# Fitting a nanobody to an XRE family regulator

How can a binder cover an oily patch while accommodating the negative charges beside it? This site on a bacterial XRE family transcriptional regulator sets Leu3, Val45, Leu48, Tyr63 and Met66 alongside acidic Asp4, Glu62, Asp64 and Glu67. All structures and binding effects here are model predictions, and experiments might disagree.

Target: MGLDQVIGKNIKAFREHLNYTQQEISDYLGISQPAYVKYEKGETVVPLEAMEKLASLYNVEEYDLMEENDQLFQTSVACAYRKTGNVGDLSQISQFQKIVKNYIQMCDELEK

Starting nanobody: EVQLVESGGGLVQAGGSLRLSCVASGITLSPLATAWYRQPPGNERDWVATIRPRGTSYADSVKGRFTVSRDNAKNTLYLQMNSLEPEDTATYYCWDYDGDIWGQGTLVTVSS

This is the structural model for those sequences.
């Protein structure tokens, strides 16, 4: 499976599990919904900026979205924000998760 | 200005080996993903191999025969091709994730 197809499968799996619509994610990324649908199908390359935003939203690293790893999906979903209401705060949720992720990474580096 | 330049292609007999190089200039090769693709005569471009921080991936048709590697000091991606077969005949392209750019290709011809 090529890289674009692996990424598309992973971002679709995360989106569906967290109960986000394609429109909600495309709005979060600042792109059209048809353009986002092509990412999920593996038809176009997901740009680095979009990968960074999705990784933050889903509380994973960009390179995690490039791996065929069902255990990653199970582990990361336990930590990701689960949609239960209004979608308007996705950028704020993503920013908070990025801060937490960066703090955890810094703590891991210091404990080496 | 920003470009990828493939080299190392040529004519080789079946069972032989070739090492392809892809030198990036104007950008640093992506730390997330770089890849080799190939386009057989009269066919569509096929994925061959990807190198990422966590490992390498190969198409089934080349697994065990081809090895992708990189030399960050030389900003160069390599493809070592062993046990070449006539079906490996193609133009080989280098691809970089961050720039979403392709090289111009290097032709590999494997004679029987």
């Amino acid at each position: 499976m090529g890289l674009d197809q692996v990424i598309g499968k992973n971002i679709k799996a995360f989106r569906e599990h967290l109960n986000y619509t394609q429109q909600e994610i495309s709005d979060y990324l600042g792109i059209s919904q048809p353009a986002y649908v092509k990412y999920e199908k593996g038809e176009t390359v997901v740009p680095l900026e979009a990968m960074e935003k999705l990784a933050s939203l889903y509380n994973v690293e960009e390179y995690d979205l490039m791996e065929e790893n069902d255990q990653l999906f199970q582990t990361s979903v336990a930590c990701a924000y689960r949609k239960t209401g209004n979608v308007g705060d996705l950028s704020q949720i993503s920013q908070f998760q990025k801060i937490v992720k960066n703090y955890i990474q810094m703590c891991d580096e210091l404990e080496k | 200005e920003v470009q990828l330049v493939e080299s190392g292609g040529g004519l080789v007999q079946a069972g032989g080996s070739l090492r392809l190089s892809c030198v990036a200039s104007g950008i640093t090769l992506s730390p997330l993903a770089t890849a080799w693709y190939r386009q057989p005569p009269g066919n569509e471009r096929d994925w061959v191999a990807t190198i990422r921080p966590r490992g390498t991936s190969y198409a089934d048709s080349v697994k065990g025969r081809f090895t992708v590697s990189r030399d960050n000091a030389k900003n160069t991606l390599y493809l070592q091709m062993n046990s070449l077969e006539p079906e490996d005949t193609a133009t080989y392209y280098c691809w970089d994730y961050d720039g979403d750019i392709w090289g111009q290709g290097t032709l590999v011809t494997v004679s029987s």

Numbering is sequential along each chain, rather than by an antibody scheme. Every swap is in the nanobody, and each mutant is built from and compared with the incumbent, the best design so far.

## Mutant 1

What follows from Arg52→Ser/Thr56→Pro in CDR2 with Asp98→Ser/Asp100→Asn in CDR3?

Prediction: The mutant underperforms in silico, with no reliable pose. Serine cannot reproduce Arg52's salt bridge to target Glu67, but any of the swaps could contribute.

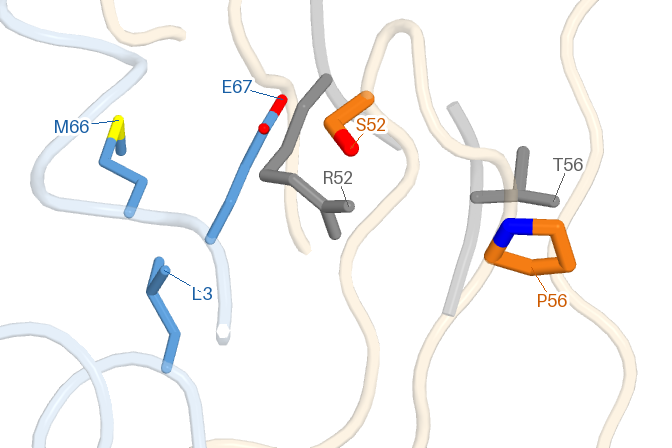
Arg52→Ser/Thr56→Pro near target Leu3, Met66 and Glu67, with old side chains gray, new ones orange and target residues blue. Throughout, dashed lines are the polar contacts of just the one model drawn; the text goes by what most predictions agree on, which may be fewer bonds.

## Mutant 2

What does Arg52→Ser do alone?

Prediction: Predicted binding is reduced, and the pose is again uncertain. Arginine lies against target Met66 and pairs with Glu67, so serine probably lacks the necessary reach and charge.

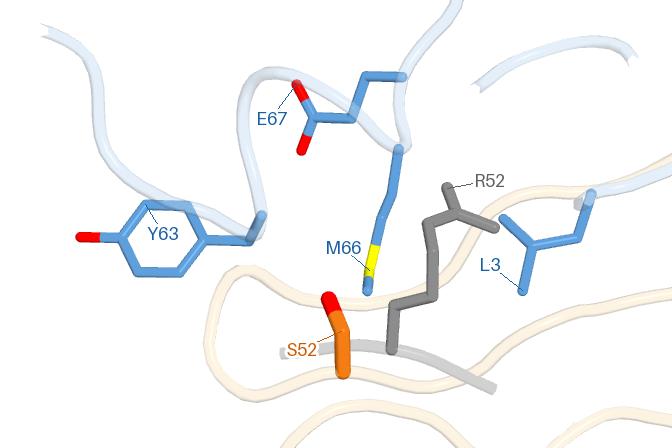
Arg52→Ser near target Met66 and Glu67.

## Mutant 3

How does CDR1's Leu32→Asn fare with Tyr97→Ser/Asp98→Glu/Asp100→Tyr?

Prediction: The modelled interface deteriorates, leaving no dependable pose. Leu32 contacts target Glu62 and Met66, while Tyr97 covers Val45, Leu48 and Met66 and hydrogen-bonds to Val46's backbone. Small polar replacements may cover this patch poorly, though no swap is isolated.

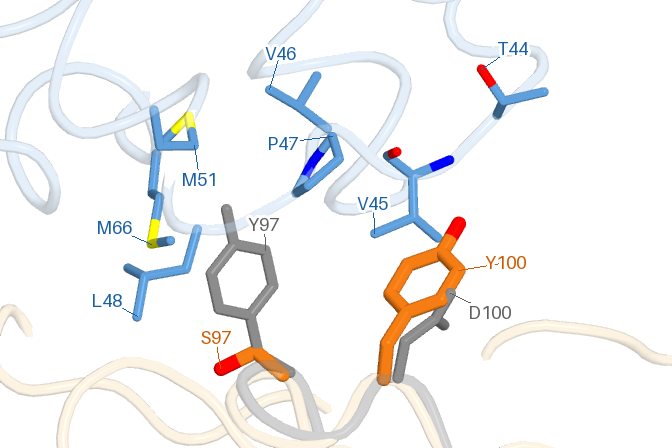
Tyr97→Ser/Asp100→Tyr overlaid on the incumbent's pose, near target Val45, Leu48 and Met66.

## Mutant 4

What about Ala33→Thr/Arg54→Asn/Asp98→Tyr/Asp100→Asn, spanning all three CDRs?

Prediction: This mutant is predicted to bind more weakly and cannot be placed confidently. Arg54 rests on target Tyr63 and Glu67 and forms a salt bridge with Asp64. The other replaced residues only graze the target, making Arg54's loss a plausible but unproven cause.

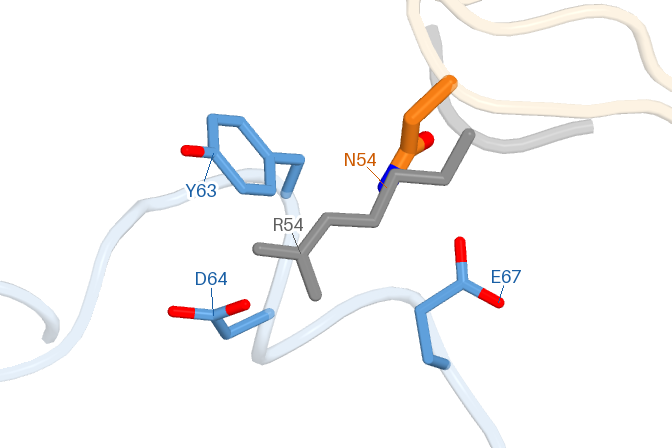
Arg54→Asn overlaid on the incumbent's pose, near target Tyr63, Asp64 and Glu67.

## Mutant 5

What happens with Asp100→Asn by itself?

Prediction: Predicted binding is improved, and this becomes the incumbent. Both residues merely brush target Val45, while nanobody Leu32 gains contact with target Tyr63. Shedding a negative charge while keeping a similar polar shape may suit this acidic target.

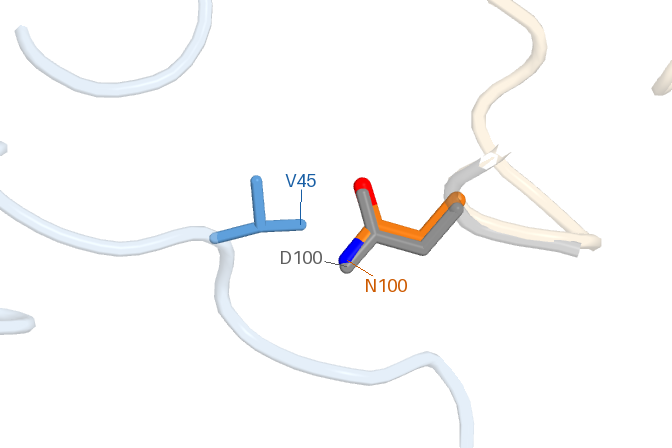
Asp100→Asn beside target Val45.

## Mutant 6

How does Asn100→Leu at the same position compare?

Prediction: It underperforms badly in silico, without a trustworthy pose. Asparagine's faint contact with target Val45 explains little, but neutrality alone appears insufficient here.

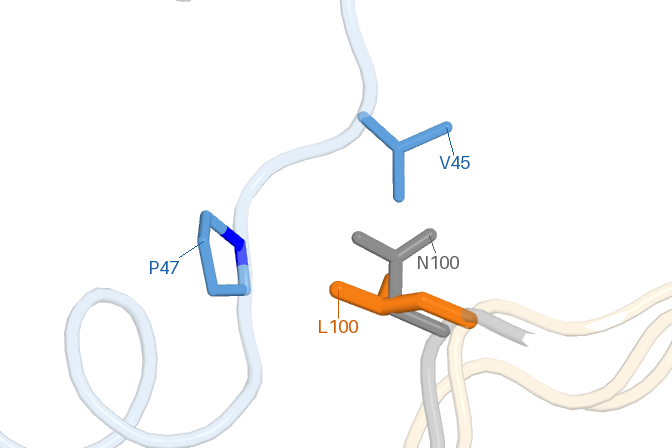
Asn100→Leu near target Val45 and Pro47.

## Mutant 7

What does Leu32→Trp do in CDR1?

Prediction: The modelled interface improves, and the swap is kept. Tryptophan retains leucine's contacts with target Glu62, Tyr63 and Met66 and adds Leu48, suggesting that a broad ring covers the patch better. Nanobody Pro53 now meets target Tyr63, and nanobody Tyr97 trades packing against target Leu48 for a hydrogen bond to its backbone.

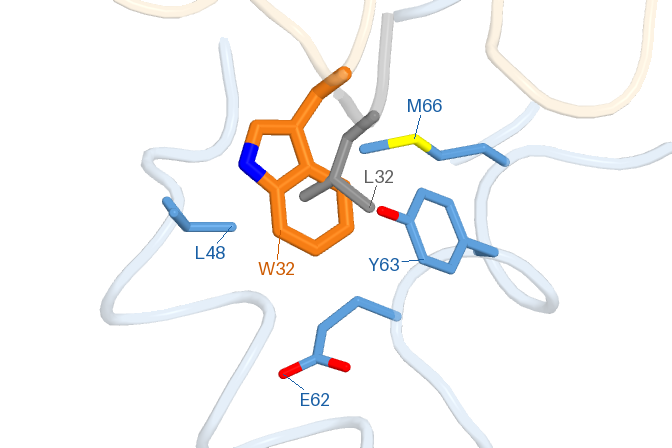
Leu32→Trp among target Leu48, Glu62, Tyr63 and Met66.

## Mutant 8

How does Pro53→Ser/Arg54→Leu/Tyr97→Arg/Asn100→Val fare across CDR2 and CDR3?

Prediction: Predicted binding is sharply reduced, with no credible pose. The swaps remove residues touching target Tyr63 and Val45, eliminate the charge paired with Asp64, and put a charge where tyrosine covers Met66. Their effects cannot be separated.

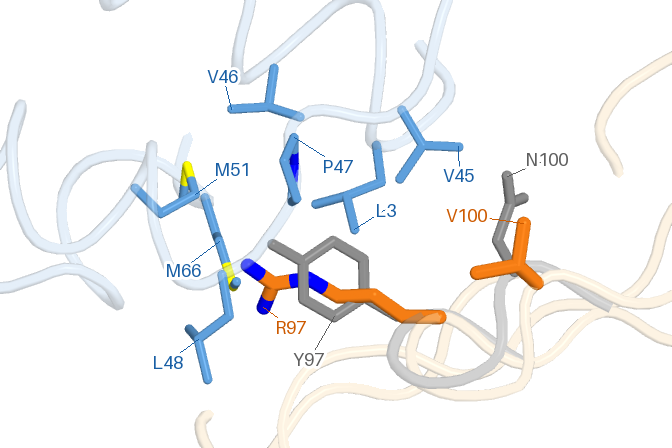
Tyr97→Arg/Asn100→Val overlaid on the incumbent's pose, near target Val45, Leu48 and Met66.

## Mutant 9

What is the effect of Asp98→Thr in CDR3?

Prediction: The mutant outperforms the incumbent in silico and replaces it. Neither residue touches the target consistently, so contacts do not explain the gain. Less repulsion from the acidic surface is one possibility.

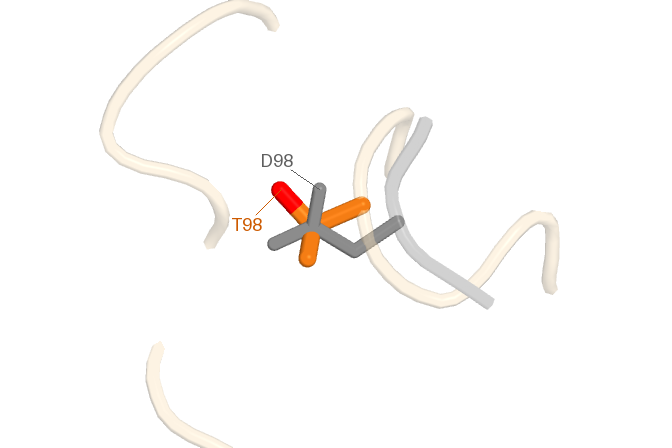
Asp98→Thr, with no target residue close enough to draw.

## Mutant 10

What does Arg52→Leu do in CDR2?

Prediction: The nanobody is predicted to bind much more weakly, and its placement becomes uncertain. Leucine, like serine, cannot form arginine's salt bridge with target Glu67, which suggests that hydrophobic bulk is no substitute for charge.

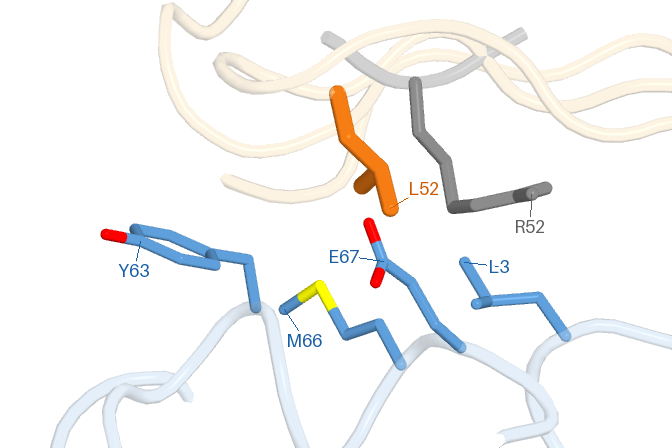
Arg52→Leu near target Met66 and Glu67.

## Mutant 11

What about Pro53→Arg next door?

Prediction: The modelled interface deteriorates severely, and no convincing pose emerges. Proline sits against target Tyr63 and restricts the CDR2 backbone. A long, flexible arginine may disturb that fit despite the acids nearby.

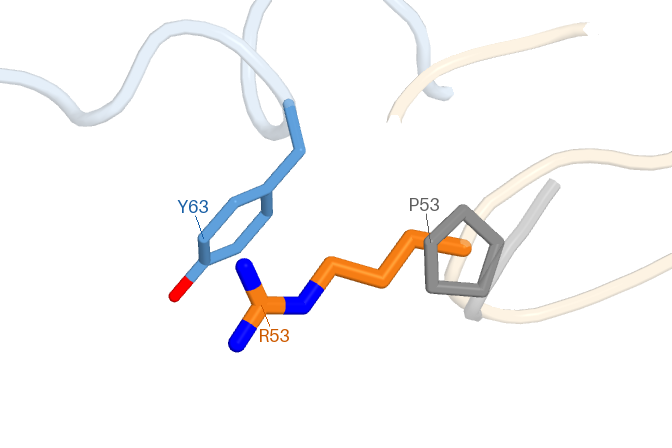
Pro53→Arg beside target Tyr63.

## Mutant 12

How does Trp32→Phe/Arg52→Lys/Trp95→Tyr/Gly99→Tyr fare across the three CDRs?

Prediction: Predicted binding is improved, and all four swaps carry forward. Phe32 adds target Met51 to tryptophan's contacts. Lys52 preserves the salt bridge to target Glu67 and also lies against Leu3 and Met66. Tyr95 keeps target Val45 but gives up Leu3, while Tyr99, like glycine, makes no lasting contact.

Elsewhere, nanobody Tyr37 gains a hydrogen bond to target Asp4, and nanobody Trp47 and Thr50 meet target Leu3. Trp47 leaves target Met1, and nanobody Tyr97 loses target Leu3 and its hydrogen bond to Val46. Smaller rings may let the surfaces settle differently, but no single swap can take the credit.

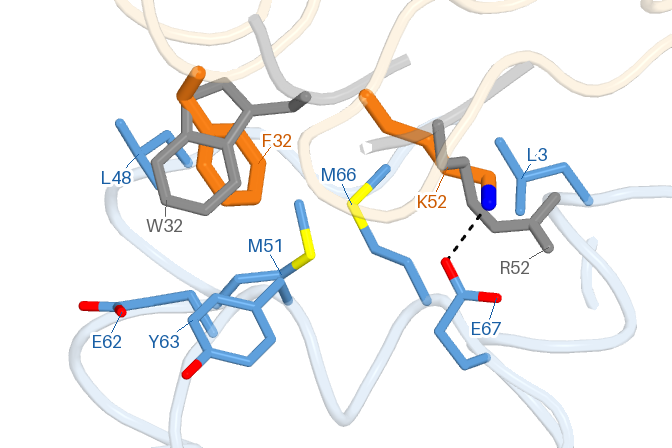
Trp32→Phe/Arg52→Lys near target Leu3, Met51, Met66 and Glu67.

## Mutant 13

What happens when Tyr97→Phe removes a hydroxyl from CDR3?

Prediction: The mutant underperforms heavily in silico and has no reliable pose. Tyr97 covers target Val45, Met51 and Met66 and makes a backbone-to-backbone hydrogen bond with Leu48. Phenylalanine could in principle do both, so the hydroxyl seems to matter in a way these contacts do not reveal.

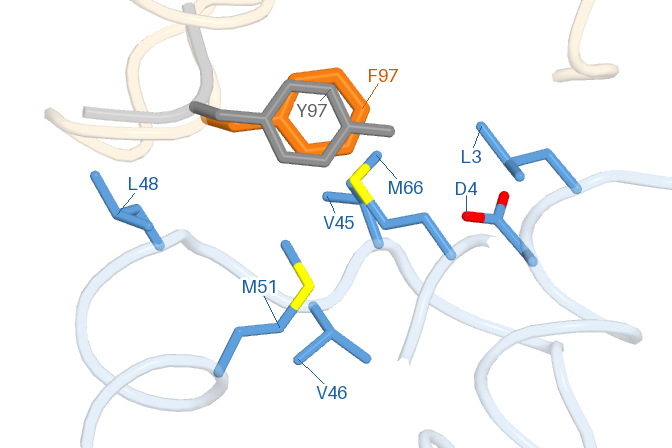
Tyr97→Phe overlaid on the incumbent's pose, near target Val45, Leu48, Met51 and Met66.

## Mutant 14

How does Arg54→Tyr in CDR2 compare?

Prediction: Predicted binding is greatly reduced, leaving the pose unresolved. In this incumbent, Arg54 rests on target Tyr63 and Glu67 without the earlier Asp64 salt bridge. Its flexibility and positive charge may still suit this acidic edge better than a neutral ring.

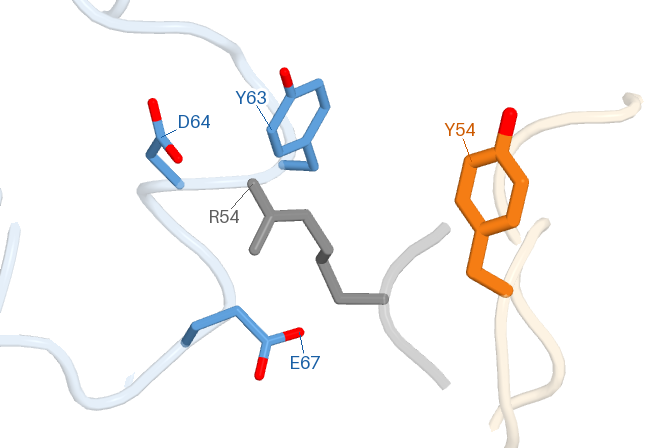
Arg54→Tyr overlaid on the incumbent's pose, near target Tyr63, Asp64 and Glu67.

## Mutant 15

What follows from Tyr95→Val in CDR3?

Prediction: The mutant is predicted to bind far more weakly, with no dependable placement. Both tryptophan and tyrosine reach target Val45 from here, and valine is probably too short to fill that space.

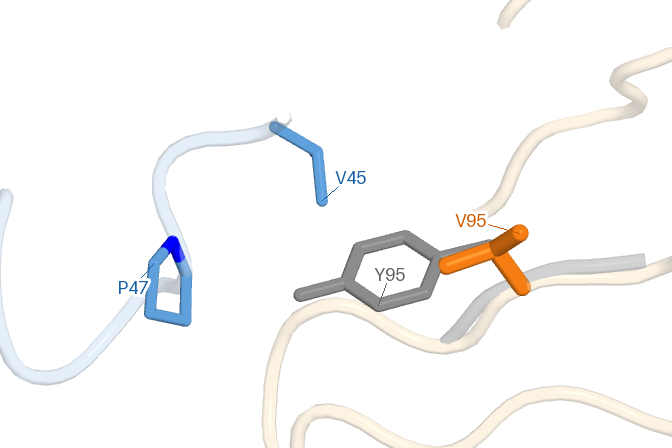
Tyr95→Val overlaid on the incumbent's pose, near target Val45 and Pro47.

## Mutant 16

What does Pro53→Ile do in CDR2?

Prediction: The modelled interface deteriorates markedly. Isoleucine still touches target Tyr63, but nanobody Lys52 loses target Leu3 and nanobody Arg54 loses its packing against target Glu67. As with the arginine swap, this suggests that proline helps position its neighbours.

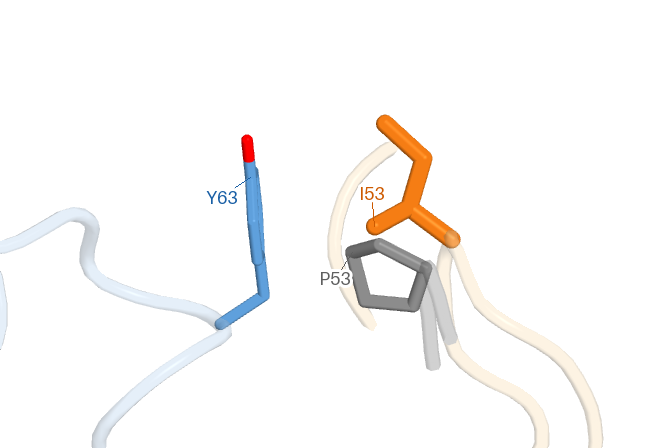
Pro53→Ile beside target Tyr63.

## Mutant 17

How does Asn100→Ala in CDR3 fare?

Prediction: It underperforms in silico. Asn100 now sits against target Pro47, which alanine only skims. Nanobody Thr98 loses a contact it has acquired with target Leu48, although nanobody Tyr37 gains packing against target Asp4. Asparagine's size and polarity may support the loop better than either alanine or leucine.

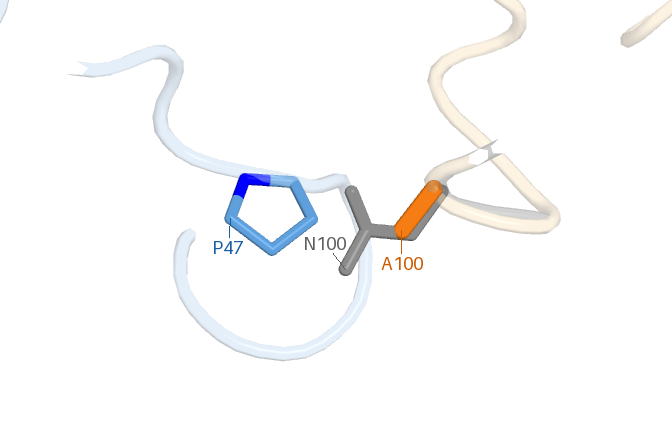
Asn100→Ala beside target Pro47.

## The resulting design

Mutant 12 is the best overall, carrying Leu32→Phe/Arg52→Lys/Trp95→Tyr/Asp98→Thr/Gly99→Tyr/Asp100→Asn relative to the start. It far outperforms the starting nanobody in silico, and its interface is predicted with confidence.

Final nanobody: EVQLVESGGGLVQAGGSLRLSCVASGITLSPFATAWYRQPPGNERDWVATIKPRGTSYADSVKGRFTVSRDNAKNTLYLQMNSLEPEDTATYYCYDYTYNIWGQGTLVTVSS

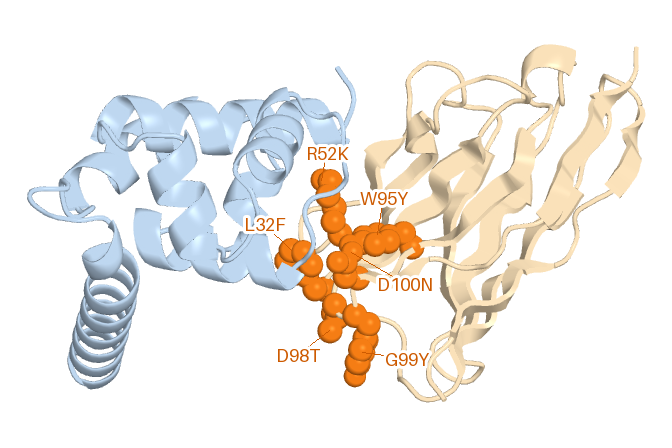
The final complex, with the target pale blue, the nanobody pale orange and side chains that differ from the start as orange spheres.

## What this target wants

The predictions favor aromatic cover for the oily patch: a ring at nanobody position 32 over target Leu48, Met51, Tyr63 and Met66, a ring at 95 against Val45, and specifically tyrosine at 97. At the acidic edge they favor lysine or arginine at 52 to pair with target Glu67, followed by Pro53 and Arg54 against target Tyr63.

Neutral, polar Thr98 and Asn100 are preferred to aspartates. Nanobody Tyr37, Trp47, Thr50 and Trp102 complete the modelled interface, though none is tested by a swap.

The predictions argue against losing the positive charge at 52 or 54, replacing Pro53, shrinking 95 to valine, removing Tyr97's hydroxyl, or putting leucine or alanine at 100.